Our target is a DUF5050 domain-containing protein, or possibly just one domain of it. The site we are looking at is a stretch of strands rich in tyrosine and leucine, bordered by loops that carry methionine, glycine, lysine and arginine.

Here is the target: MAEVVANTGVSKDSGYLYYLGKDGNVWRTKMARGGKKTGGGPEMVASAGVTREDGFLYYIDKGGNVARSPMARGRK

And here is our starting binder, a nanobody of 116 residues: EVQLVESGGGLVQPGRSLTLSCAASGFAVGNWITGWYRQAPGKQRELVAAIHVDDIVYADSVKGRFTISRDNAKNSIYLQMNSLRPEDTALYYCAAVDTATDRYYWGQGTQVTVSS

Folding the sequences together gives this model.
Amino acid sequence: MAEVVANTGVSKDSGYLYYLGKDGNVWRTKMARGGKKTGGGPEMVASAGVTREDGFLYYIDKGGNVARSPMARGRK
Amino acid sequence: EVQLVESGGGLVQPGRSLTLSCAASGFAVGNWITGWYRQAPGKQRELVAAIHVDDIVYADSVKGRFTISRDNAKNSIYLQMNSLRPEDTALYYCAAVDTATDRYYWGQGTQVTVSS
């Protein structure tokens, strides 16, 4: 069961994949070219202040908010 | 240990189809960003398609022709490539990113060659 943990409300642009970064903020990427590269690398789009808890998958839902759900058992 | 193993590449004529598969181990494909990249000789590696939870992204050059999908039960991702063109010729890599650490993992690649 998914739950919203931050109401960031990011407007998702097509052509970008949105995710919760390791800093607890919302990031997006158009291109991850086998490593970091300027001009096409990830960019922060919203502050969220989310601290990850073990056992949960964190993602950006259709409303542009940070949501989480339990991870599948036995897997990261 | 995280592993990604691609399969399904080959030599095909223009206009035909191929399905690439990537079997993942050491993580659940539904939890990480996963996707397909390609690199043609003399070119930079480029994103083809990626998926995370409900988000899917495609390179403009493949929209409408390629479809990424995920099968959580098989812990695998797929790339259906339709209407193949010679410019799709490349080494195709499965890739995964753990968003909690920003660490990338790569397969060894599978060659797709589109030629008469």

Numbering runs sequentially along each chain, with no antibody scheme, and CDR1, CDR2 and CDR3 are the nanobody's three variable loops. Nothing here is measured: every structure and outcome is computed. Each mutant is built on the working design, meaning the best so far. At the outset that is the starting nanobody, which cannot be placed on the target with any confidence.

## Mutant 1

We begin with I to G at position 33 in CDR1, plus T to Y at position 99 and D to G at position 102 in CDR3. With no reliable pose, we cannot say what the old residues touch.

The combination is predicted to be harmful, and the placement stays uncertain. Two new glycines may loosen the loops, but we have no contacts to test that idea.

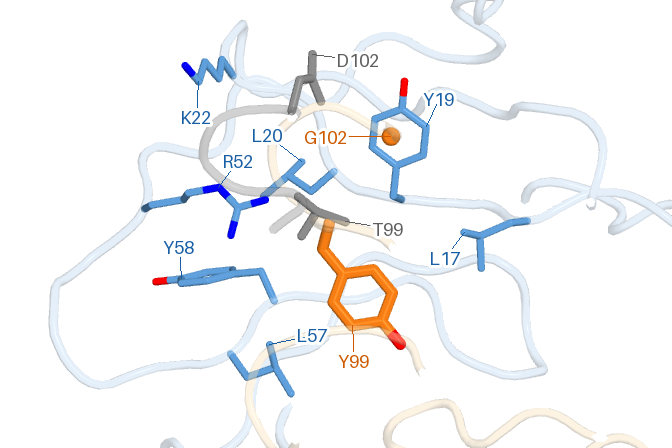
T to Y at position 99 and D to G at position 102 appear with target Y19, K22 and R52, with old side chains gray, new ones orange and target residues blue. Here and below, any dashes link polar atoms that lie close in one sampled model; a bond that most other predictions lack is treated as absent in the text.

## Mutant 2

Next come F to G at position 27 in CDR1 and, in CDR2, I to V at position 51 and D to Y at position 55. None of the three has a known partner.

Predicted binding is reduced, and no dependable pose emerges. A phenylalanine early in CDR1 often supports the loop itself, so its loss is one possible cause.

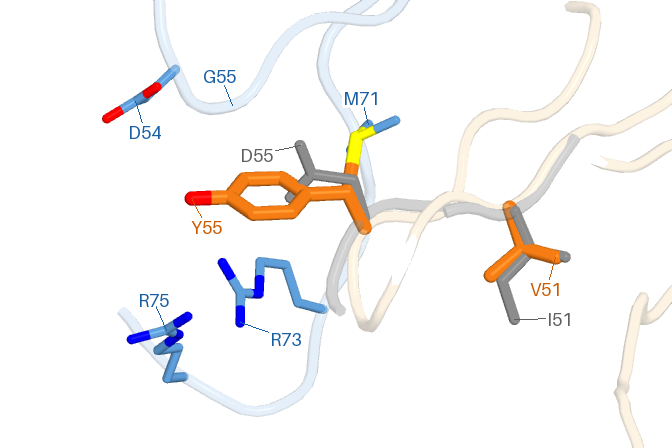
D to Y at position 55 and I to V at position 51 are shown on superposed binders, with target M71, R73 and R75.

## Mutant 3

Now each loop trades a polar residue, its contacts unknown, for a hydrophobic one: N to I at position 31, H to I at position 52 and T to M at position 99.

This is expected to hurt. The nanobody still has no clear footing, so extra hydrophobic surface does not seem sufficient in itself.

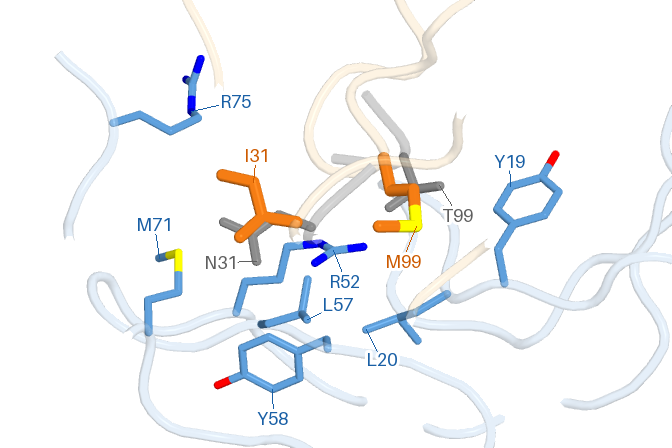
T to M at position 99 and N to I at position 31 are drawn with target Y19, L57 and M71.

## Mutant 4

Here we have N to E at position 31, H to I at position 52 and D to Q at position 102, again with no established contacts. CDR1 gains a negative charge while CDR3 loses one.

The set is predicted to diminish binding. Without a trustworthy pose, the cause remains open.

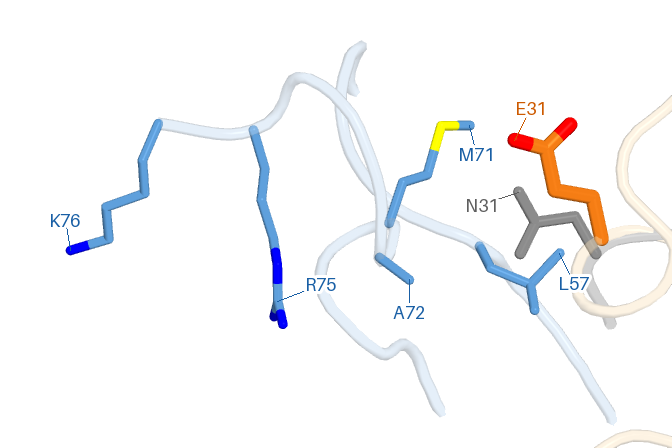
N to E at position 31 is seen with target L57, M71, R75 and K76.

## Mutant 5

Take a single mutation, D to Y at position 102. A CDR3 acid with no assigned partner becomes a large aromatic.

Predicted binding falls, and the pose remains unresolved. Aspartate is preferred to tyrosine here, though no contact tells us why.

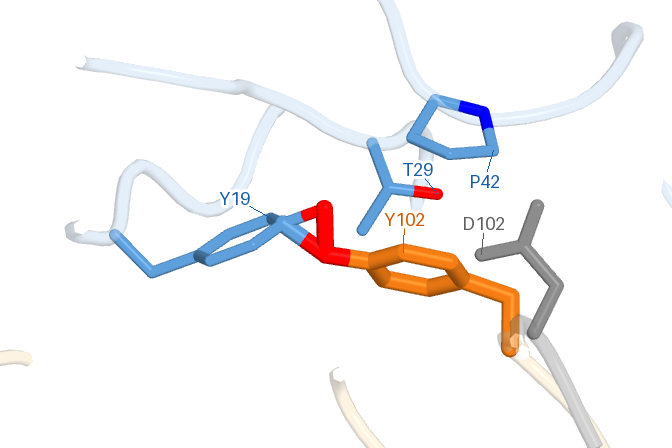
Superposed binders show D to Y at position 102, with target Y19, T29 and P42.

## Mutant 6

This mutant combines I to T at position 33, D to H at position 55 and T to D at position 99. That is one residue per loop, each with undetermined contacts.

Together they are predicted to be harmful. Making CDR1 more polar and moving an acid from CDR2 to CDR3 yields no convincing placement, and we cannot separate the effects.

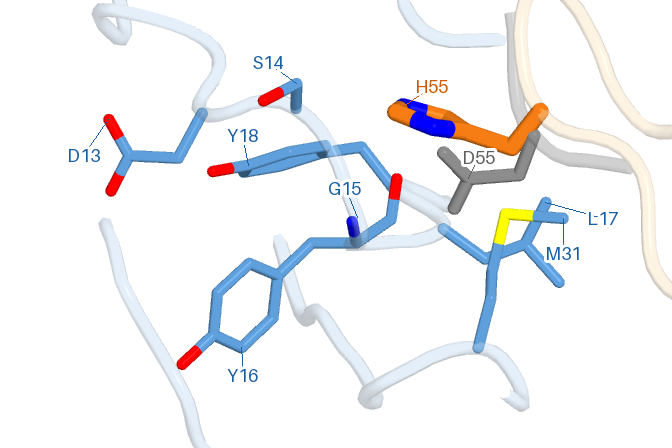
Superposed binders show D to H at position 55, with target Y16, L17 and Y18.

## Mutant 7

All three loops now get bulkier: N to M at position 31, D to Y at position 55 and T to Y at position 99. What the smaller originals touch is unknown.

The trio is expected to hurt binding. Tyrosines are common in antibody interfaces, but these two do not settle the nanobody onto the target.

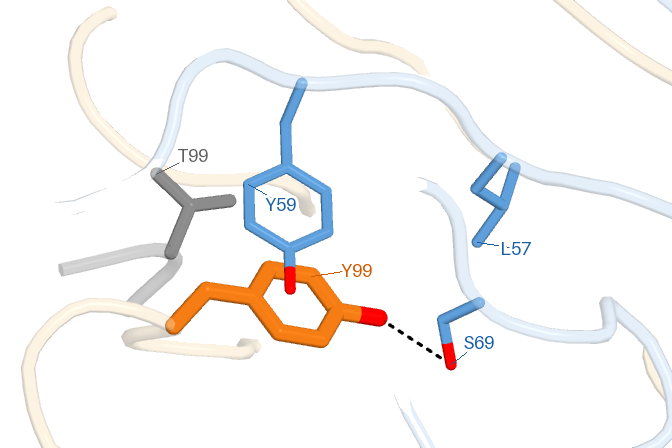
T to Y at position 99 is shown on overlaid binders, with target L57, Y59 and S69.

## Mutant 8

Consider H to M at position 52 alone. This CDR2 histidine, with no partner we can identify, gives way to a flexible, nonpolar chain.

Predicted binding is reduced. The ring's shape or polarity may matter, though the pose is too doubtful to tell.

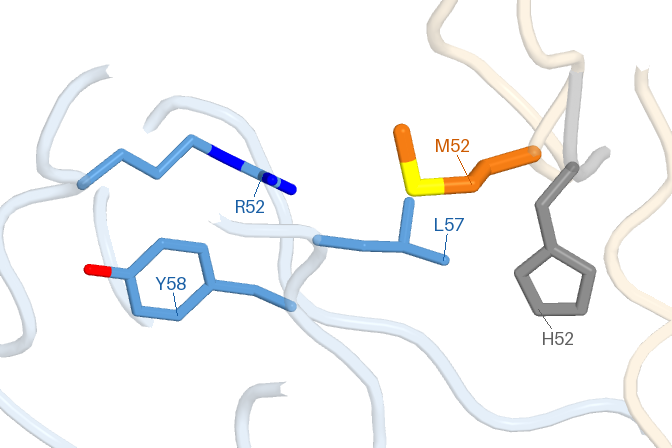
H to M at position 52 is shown on overlaid binders, with target R52, L57 and Y58.

## Mutant 9

Staying in CDR2, we have D to W at position 55. A small acid whose contacts are undefined becomes the largest aromatic.

The swap is predicted to diminish binding, and it produces no reliable pose. Either the lost charge or the added bulk could be responsible.

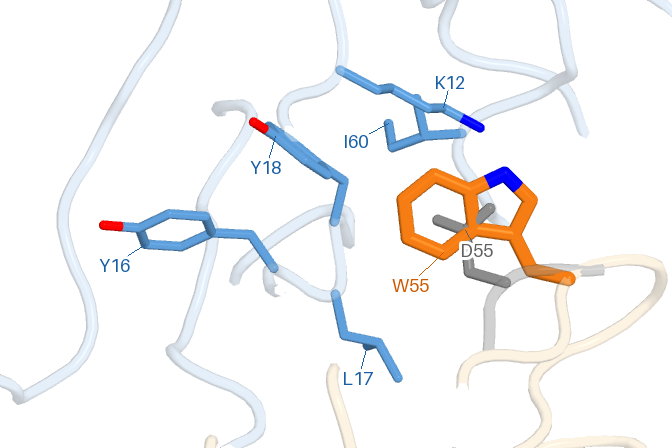
D to W at position 55 appears with target K12, Y16, L17 and Y18.

## Mutant 10

Next are I to L at position 33, H to V at position 52 and T to K at position 99. We have no contacts for the outgoing residues in any of the three loops.

This mutant is predicted to be harmful, with its placement still unclear. Lysine may be unwelcome at a site bordered by positive charges, but that is conjecture.

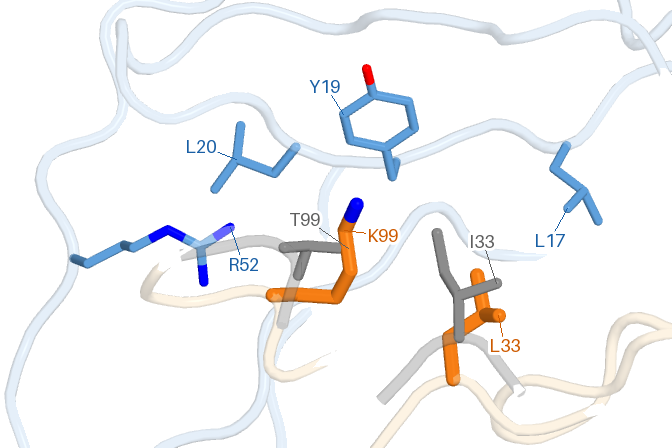
T to K at position 99 and I to L at position 33 are drawn with target L17, Y19, L20 and R52.

## Mutant 11

W to F at position 32 shrinks a CDR1 aromatic that has no known target partner.

The mutation is predicted to be harmless, but it brings no real gain, so we keep the tryptophan. The phenylalanine makes no consistent contact with the target, which may explain the indifference.

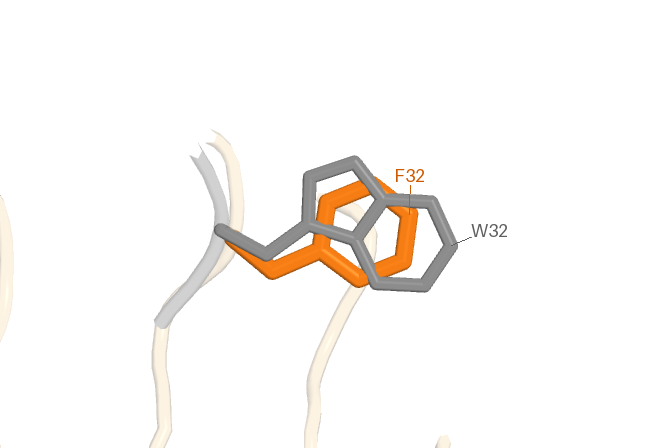
W to F at position 32 is shown on overlaid binders, with no target residue near enough to draw.

## Mutant 12

Next door, I to E at position 33 puts a charge in place of a hydrophobic CDR1 residue whose contacts are unresolved.

This is expected to hurt, and no firm pose appears. The position may need a nonpolar side chain. Our working design is still the starting sequence.

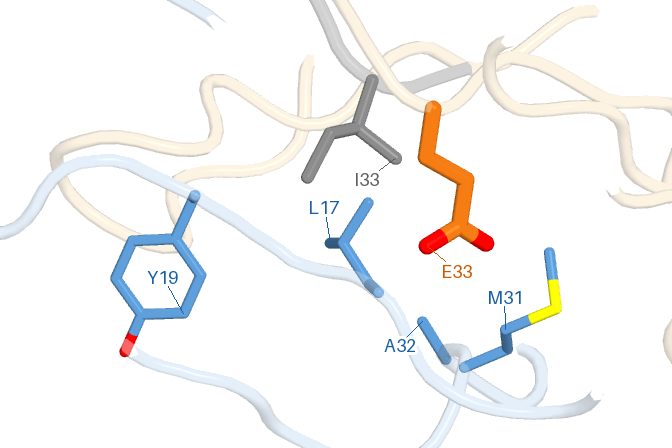
I to E at position 33 is seen with target L17, Y19, M31 and A32.

## Mutant 13

Now we have G to I at position 30 and N to L at position 31 in CDR1, with A to Q at position 100 in CDR3. None of the old residues has an established contact.

The modelled interface improves greatly, and this becomes the working design. We now have a pose to read: binder I30 rests against target L57, binder L31 against target M71, and binder Q100 along target R52.

The two branched side chains plausibly cover a hydrophobic patch, while glutamine offers reach and polarity beside the arginine. Because the three arrive together, none can claim the credit alone.

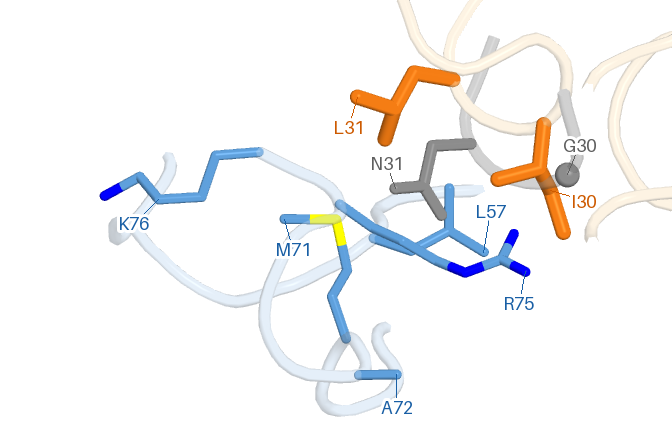
N to L at position 31 and G to I at position 30 appear with target L57, M71, R75 and K76.

## Mutant 14

On this new background comes D to G at position 102. In the working design, that CDR3 aspartate hydrogen-bonds to target Y19.

Predicted binding is sharply reduced, and the nanobody can no longer be placed reliably. Glycine removes the bonding side chain and frees the backbone, and either could unsettle CDR3. Since tyrosine also does worse in mutant 5, aspartate's own chemistry probably matters.

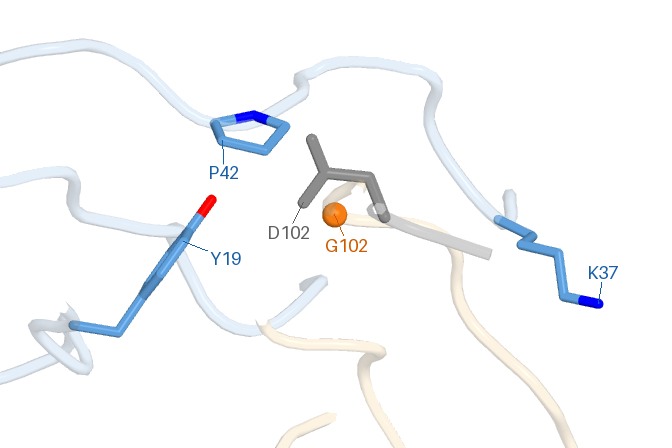
D to G at position 102 is drawn with target Y19, K37 and P42.

## Mutant 15

Near the start of CDR3, we have V to F at position 97. The valine lies against target M31.

The mutation is predicted to boost binding, and it joins the working design. The phenylalanine contacts target Y19 and P42, and binder Q100 gains a hydrogen bond to the backbone of target L20. Aromatic rings pack well against tyrosine and proline, so the larger side chain probably fills space and helps seat the loop.

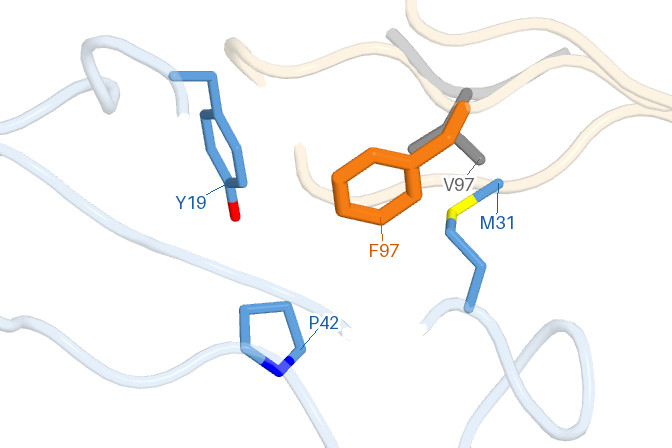
V to F at position 97 is seen with target Y19, M31 and P42.

## Mutant 16

This mutant carries L to W at position 31 and W to E at position 32 in CDR1, plus V to W at position 53 in CDR2. Beforehand, the leucine touches target M71 and K76, the tryptophan has no lasting partner, and the valine touches target L57 and Y59.

The modelled interface deteriorates badly. Binder W31 shifts to target L57, which binder I30 no longer touches. Binder W53 keeps the valine's partners, and binder E32 finds no regular one. Binder D55 gains contact with target L17 and a hydrogen bond to the backbone of target Y18, but binder H52 and Q100 lose their bonds to the target backbone.

The big rings probably crowd the patch and displace the loops, though the new charge could also contribute.

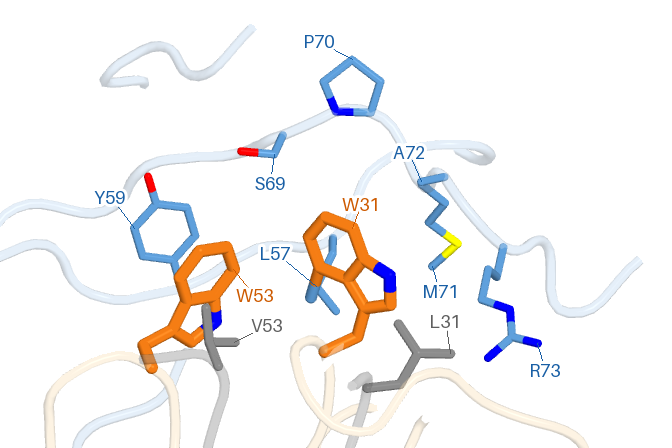
L to W at position 31 and V to W at position 53 appear with target L57, Y59 and M71.

## Mutant 17

Here is D to Y at position 55, this time by itself. The CDR2 aspartate forms a salt bridge with target K12.

The mutation is predicted to be very harmful. The tyrosine does pack against target K12 and L17 and hydrogen-bond to the backbone of target Y16. Binder A50 also meets target L17, and binder Y104 bonds to target T29. But the salt bridge is gone, binder H52 loses its hold on target Y18 and Y19, and binder Q100 loses its bond to target L20.

The new contacts apparently cannot repay the loss of a charge pair and well-placed backbone bonds.

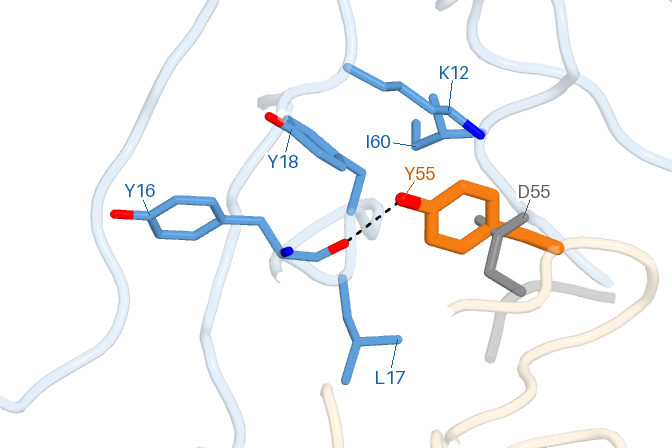
D to Y at position 55 is drawn with target K12, Y16, L17 and Y18.

## Mutant 18

We turn to A to Q at position 28 and I to V at position 33 in CDR1, with Q to D at position 100 in CDR3. The alanine only grazes target R75, while the isoleucine nestles among target L17, Y19 and M31. The glutamine lies along target R52, hydrogen-bonding to it and to the backbone of target L20.

The set is expected to hurt severely, and a credible pose is lost. Aspartate might seem a natural partner for arginine, but it is shorter than glutamine and its side chain cannot donate a hydrogen bond. Valine may also underfill the hydrophobic contact. We cannot tell which mutation costs most.

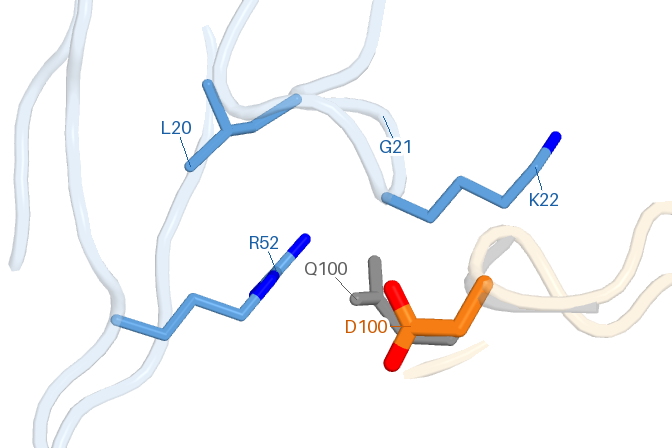
Superposed binders show Q to D at position 100, with target L20, G21, K22 and R52.

## What this target favors

The best design overall is mutant 15: EVQLVESGGGLVQPGRSLTLSCAASGFAVILWITGWYRQAPGKQRELVAAIHVDDIVYADSVKGRFTISRDNAKNSIYLQMNSLRPEDTALYYCAAFDTQTDRYYWGQGTQVTVSS

It carries G to I at position 30, N to L at position 31, V to F at position 97 and A to Q at position 100. Its predicted binding is far better than the starting nanobody's, although confidence in the modelled interface is only moderate.

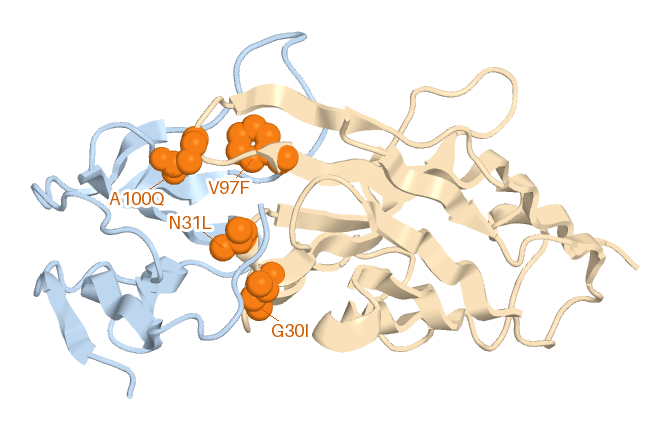
The whole final complex shows the target in pale blue and the binder in pale orange, with side chains that differ from the start as orange spheres.

The predictions favor fitted hydrophobic cover over two patches. On one, the binder's branched I30, L31 and V53 meet target L57, Y59 and M71. On the other, the binder's aliphatic I33 and aromatic F97 cover target L17, Y19, M31 and P42, supported by binder V57 and T99. The binder's Y104 and framework residues Y37, Q44, R45, L47 and W106 hold the target loop from M31 to G35, though no mutation tests them.

Around that packing, the predictions favor specific polar partners. Binder H52 and Q100 hydrogen-bond to the target backbone at Y18 and L20, and the glutamine also engages target R52. Aspartates at binder positions 55 and 102 form salt bridges with target K12 and K22 in the final model.

The predictions argue against replacing those acids or the histidine, and against putting an acid at binder position 33. Less directly, they discourage shortening binder residues 33 and 100, or crowding positions 31 and 53 with tryptophan. Extra bulk is favored where it fits while leaving the salt bridges and backbone hydrogen bonds intact.